# Substitutions in a minibinder against a spore coat protein

The starting design is a 63-residue minibinder whose two helices lie against a helical face of its target, a spore coat protein from Bacillota. All structures and binding outcomes here are computed, not measured.

Target sequence: MSMNLANSVSLSNKERSLLEDQKSHEAMCIQKYTNYANQARDSQLKQLFLNNASIEQEHLNSINTILQGQVPDTNNKQNTNNINSNMNSSSSSAGSQVSDADMCKDMLMTEKYISGTYDTSIFEFKDTNVRNVLNHIQKEEQQHGESIYKYMESKGLYSIQ

Starting design: NKSEKIKEIFDKDYENRKALKEKSIEKASKIKSKEDYQELYKEFIKELNKIEEEFEKELEKVQ

The binder's first helix runs from the target's Glu153 and Tyr149 to its Asp119 and Phe123. The second also meets Asp119 and Phe123, and reaches the target's Lys112. Each variant is made from and compared with the baseline, the best design so far.

## 1. F10E

The binder's Phe10 rests against the target's Gly145, Glu146 and Tyr149. Is there any binding penalty from F10E?

Yes, a large predicted one, and no reliable placement of the binder emerges. Glutamate probably fails to cover this patch while bringing negative charge beside Glu146.

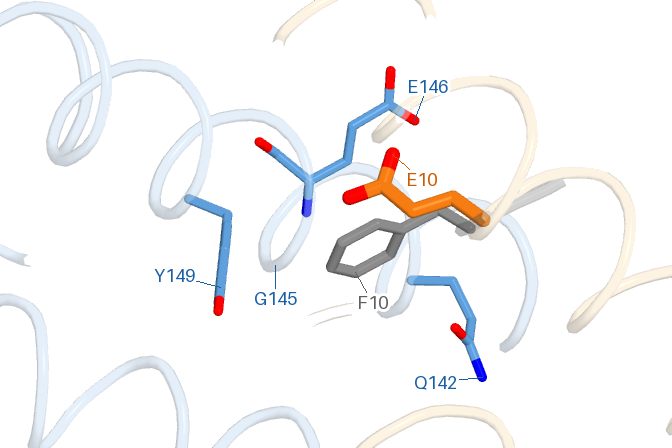
F10E overlaid on the baseline pose, with the old side chain gray, the new one orange and target Gln142, Gly145, Glu146 and Tyr149 blue. Throughout, dashed lines are the polar contacts of just the one model drawn; a bond that most other predictions lack is treated as absent in the text.

## 2. F44V

The binder's Phe44 touches the target's Asp119 and Phe123. Would you expect F44V to help engagement?

No, it is predicted to hinder it. Val44 reaches only Phe123, and binder Asp13 loses its hydrogen bond to target Gln142. Valine seems too short to span the site.

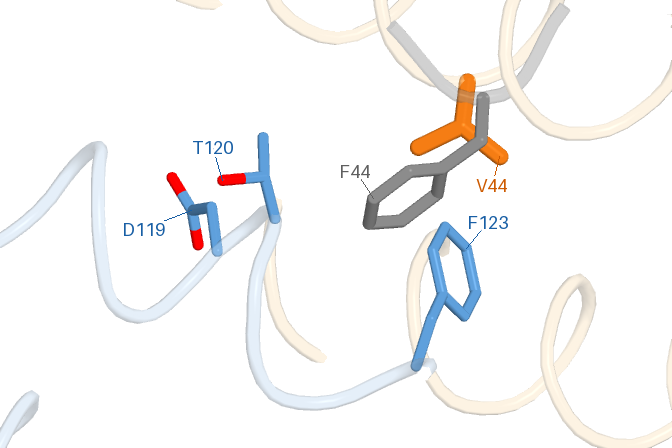
F44V with target Asp119, Thr120 and Phe123.

## 3. F10M

Binder Phe10 still covers target Gly145, Glu146 and Tyr149. Does F10M leave the target bound more firmly?

No, far less firmly in the model. Met10 misses Gly145, and binder Ile6 and Gln63 lose touch with target Lys150 and Tyr158, respectively. Hydrophobicity alone appears insufficient: a flat ring may fit best over the space glycine leaves.

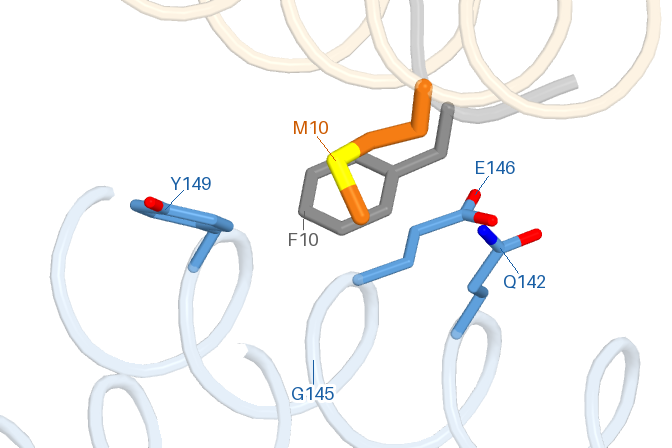
F10M with target Gln142, Gly145, Glu146 and Tyr149.

## 4. Y41M

The binder's Tyr41 leans on the target's Phe123. Does the Y41M variant show enhanced affinity?

No, predicted affinity is comparable. Met41 keeps the contact, suggesting that a ring is unnecessary here. Binder Phe44 gains target Thr120, while binder Lys21 loses its hydrogen bond to target Asn135.

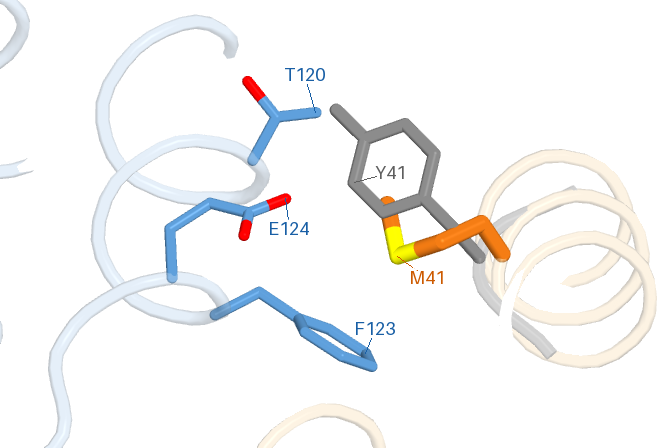
Y41M with target Thr120, Phe123 and Glu124.

## 5. K21L

Binder Lys21 touches target Asp119 and Ile122, forms a salt bridge with Asp119, and hydrogen-bonds to Asn135 and Gln138. What consequence does K21L have?

Modelled binding is essentially unchanged. Leu21 gives up the polar bonds but touches Asp119, Ile122 and now Phe123, so nonpolar contact may compensate.

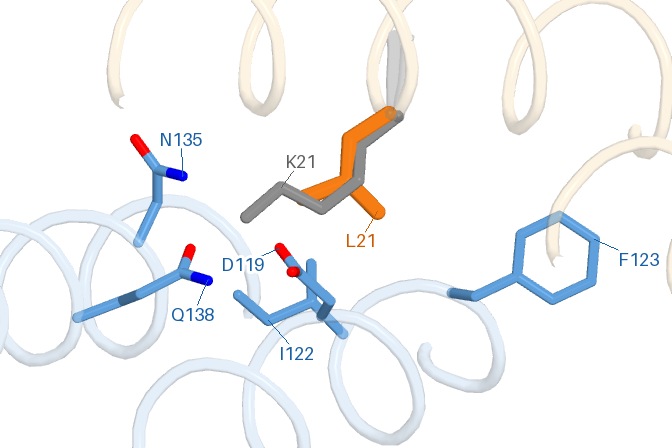
K21L with target Asp119, Ile122, Phe123, Asn135 and Gln138.

## 6. R17I/Y37N

Binder Arg17 forms a salt bridge with target Asp119, and binder Tyr37 touches target Phe123 and hydrogen-bonds to Glu124. Could R17I/Y37N boost binding?

No, predicted binding drops sharply. Ile17 touches Asp119 without pairing its charge, and Asn37 makes no lasting contact. Binder Glu52 also ends up near the like-charged Asp119. Either substitution could be responsible.

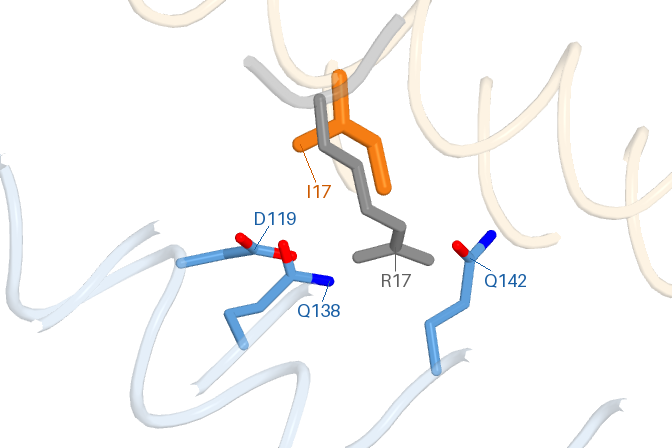
R17I with target Asp119, Gln138 and Gln142.

## 7. Y14Q/K21V

Binder Tyr14 touches target Lys139 and hydrogen-bonds to the Asn135 backbone, while binder Lys21 links target Asp119, Ile122, Asn135 and Gln138. Is there any penalty from Y14Q/K21V?

Yes, the computed penalty is severe, and the binder's position becomes uncertain. Since leucine is tolerated at 21, the loss of the tyrosine is a suspect, but so is valine's shorter reach.

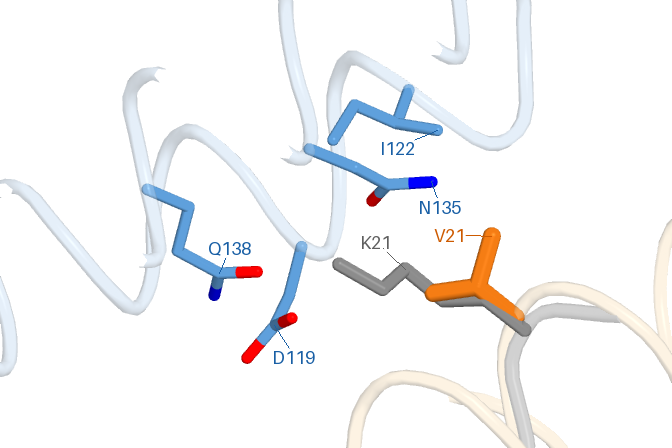
K21V overlaid on the baseline pose, with target Asp119, Ile122, Asn135 and Gln138.

## 8. A28I

The binder's Ala28 only grazes the target's Phe123. Would you expect A28I to help engagement?

No, predicted engagement is about the same. Ile28 reaches target Ile122 and Phe123, and other contacts form nearby, but binder Ser24 loses Phe123 and binder Asp13 loses its bond to target Gln142. Gains and losses may cancel.

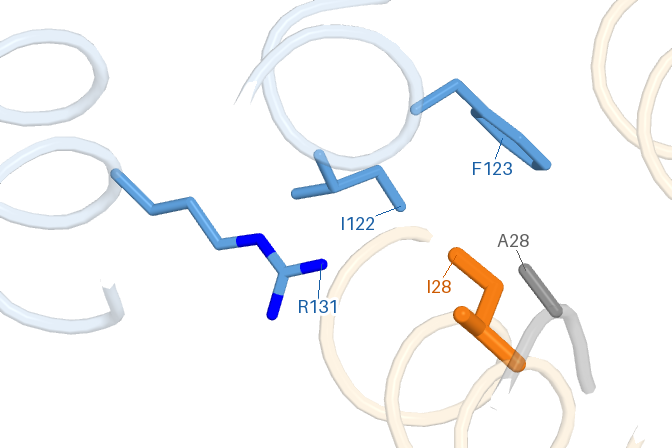
A28I with target Ile122, Phe123 and Arg131.

## 9. K21R/I25E

Binder Lys21 pairs with target Asp119, and binder Ile25 lies against target Phe123 and Arg131. Does K21R/I25E give a firmer hold?

No, the predicted hold is far weaker, with no dependable bound arrangement. A charge beside Phe123 may be costly even with Arg131 nearby, though the bulkier Arg21 could also contribute.

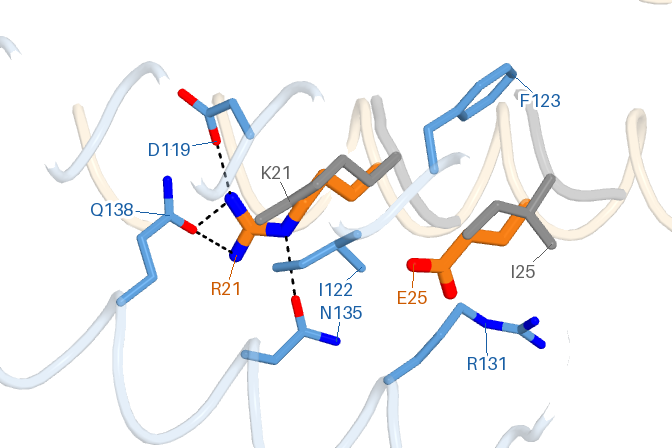
K21R/I25E with target Asp119, Ile122, Phe123, Arg131, Asn135 and Gln138.

## 10. Y41L/Q63S

Binder Tyr41 touches target Phe123, and the binder's terminal Gln63 touches target Tyr158. Does the Y41L/Q63S variant show enhanced affinity?

Yes, predicted affinity is enhanced, and this variant becomes the baseline. Leu41 keeps Phe123, while Ser63 trades Tyr158 for a hydrogen bond to target Tyr149. A better leucine fit or the new bond could explain the gain, but neither is tested alone.

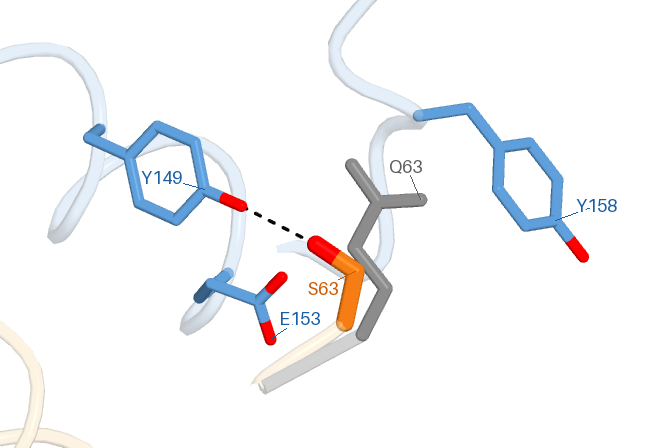
Q63S with target Tyr149, Glu153 and Tyr158.

## 11. R17Q/L59M

Binder Arg17 pairs with target Asp119, and binder Leu59 touches target Tyr149, hydrogen-bonding to it through the backbone. What consequence does R17Q/L59M have?

Modelled binding becomes much weaker. The binder shifts, Gln17 bonds to target Gln138 and Gln142 instead, and Met59 keeps its contact but not the hydrogen bond. Binder Tyr14 also loses its bond to target Asn135. The missing salt bridge is a plausible cause, though the two substitutions are not separated.

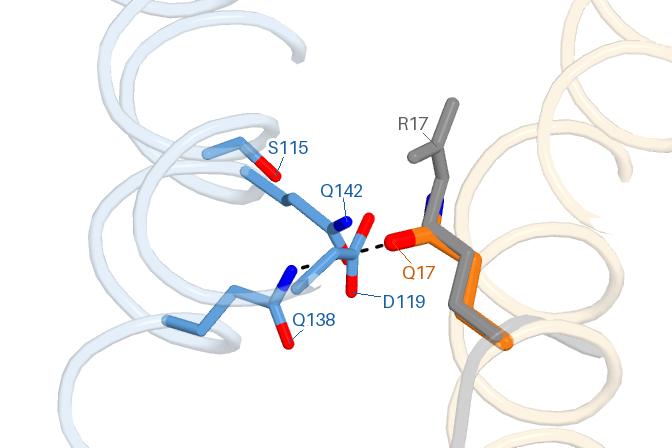
R17Q with target Ser115, Asp119, Gln138 and Gln142.

## 12. S3A

The binder's Ser3 just brushes the target's Lys150. Could S3A boost binding?

No, it is predicted to reduce binding. Ala3 brushes Lys150 in the same way, so the contacts do not explain the loss.

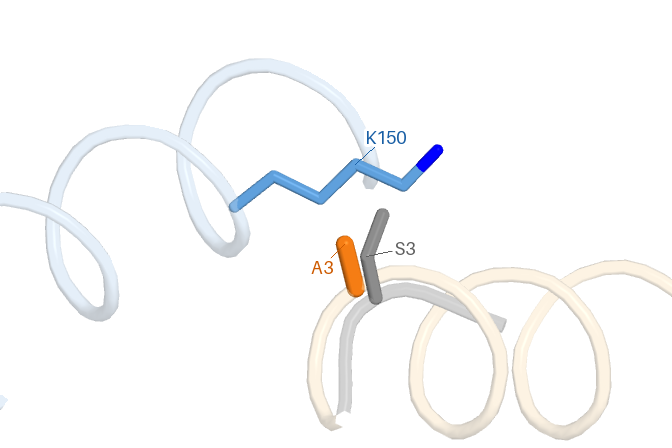
S3A with target Lys150.

## 13. K7S/E56R

Binder Lys7 lies against target Glu146, and binder Glu56 forms a salt bridge with target Lys112. Is there any penalty from K7S/E56R?

Yes, a penalty is predicted. Ser7 hydrogen-bonds to target Glu146 and Lys150, but Arg56 finds no stable partner, and binder Arg17 sits less snugly against target Asp119. Reversing the charge near Lys112 may hurt, as may removing the positive charge near Glu146.

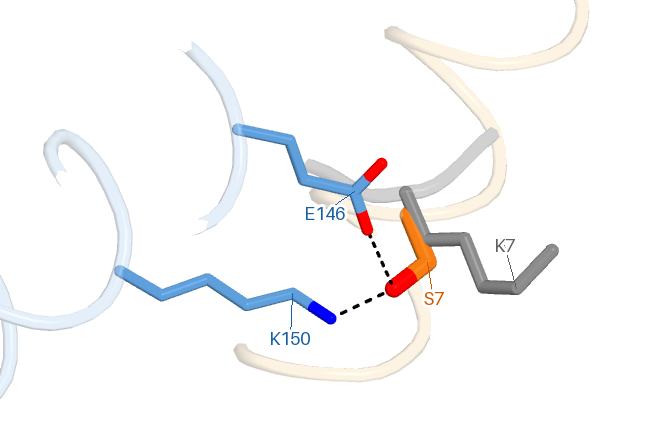
K7S with target Glu146 and Lys150.

## 14. R17K

Binder Arg17 lies against target Asp119 in a salt bridge. Would you expect R17K to help engagement?

No, it is predicted to hinder it greatly. Lys17 only skims target Asp119 and Gln142. Positive charge alone seems inadequate: arginine's longer reach and forked tip probably secure the pairing, consistent with both earlier variants at this position.

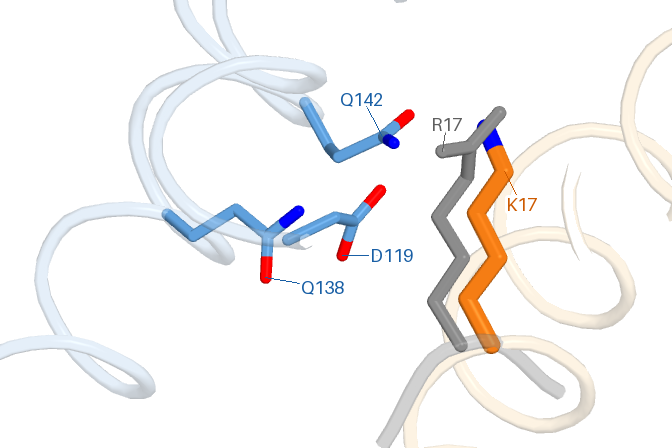
R17K with target Asp119, Gln138 and Gln142.

## 15. Y37H

Binder Tyr37 touches target Phe123 and hydrogen-bonds to Glu124. Does Y37H leave the target bound more firmly?

Yes, more firmly in the model, and this variant becomes the baseline. His37 keeps both interactions, and binder Ile25 gains target Ile122. The smaller ring may let the helices settle closer while still reaching its partners, which asparagine in variant 6 does not.

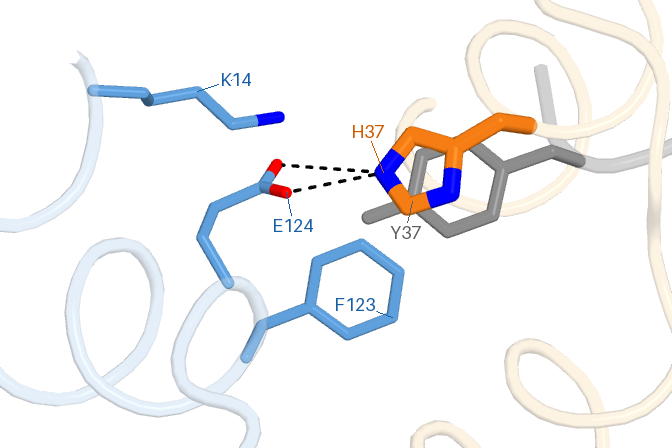
Y37H with target Lys14, Phe123 and Glu124.

## 16. A28M/F44A

Binder Ala28 now touches target Phe123, and binder Phe44 spans target Asp119, Thr120 and Phe123. Does the A28M/F44A variant show enhanced affinity?

No, predicted affinity is greatly diminished. Both new residues touch only Phe123. Binder Lys21 and Leu48 pick up that ring, but His37 loses it. Given F44V, the missing bulk at 44 is the likelier cause, although Met28 is untested alone.

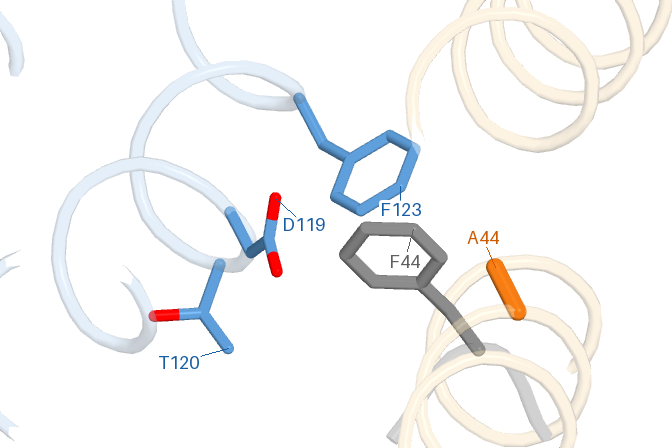
F44A with target Asp119, Thr120 and Phe123.

## The resulting design

The best design is variant 15, carrying Y37H/Y41L/Q63S. It is predicted to bind far better than the start, with a confidently modelled interface.

Final design: NKSEKIKEIFDKDYENRKALKEKSIEKASKIKSKEDHQELLKEFIKELNKIEEEFEKELEKVS

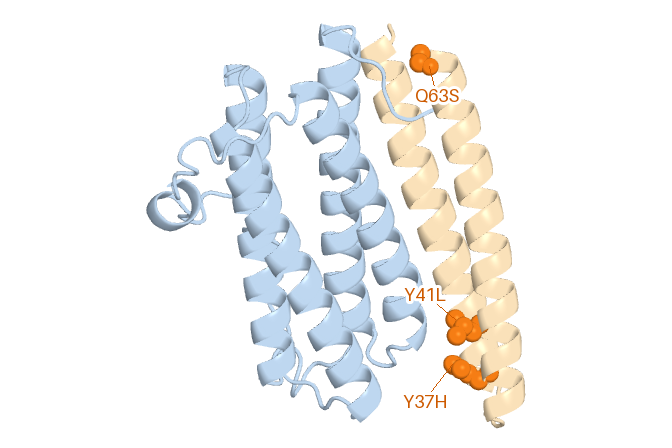
The final complex, with the target pale blue, the binder pale orange and side chains that differ from the start as orange spheres.

## What this target wants

The predictions favor phenylalanine at binder position 10, over target Gly145 and Tyr149, and arginine at 17, paired with target Asp119. They also favor a large ring at 44, spanning target Asp119, Thr120 and Phe123.

Around Phe123, they favor histidine at binder position 37, which also bonds to target Glu124. Position 41 accepts nonaromatic hydrophobic side chains, with leucine helping in combination with Ser63. Position 21 tolerates lysine or leucine, and 28 alanine or isoleucine. Binder Tyr14, Ile25 and Glu56 look worth keeping, on the weaker evidence of paired substitutions.

The predictions disfavor methionine or glutamate at 10, even a conservative lysine at 17, shrinking 44 and, for unclear reasons, alanine at 3.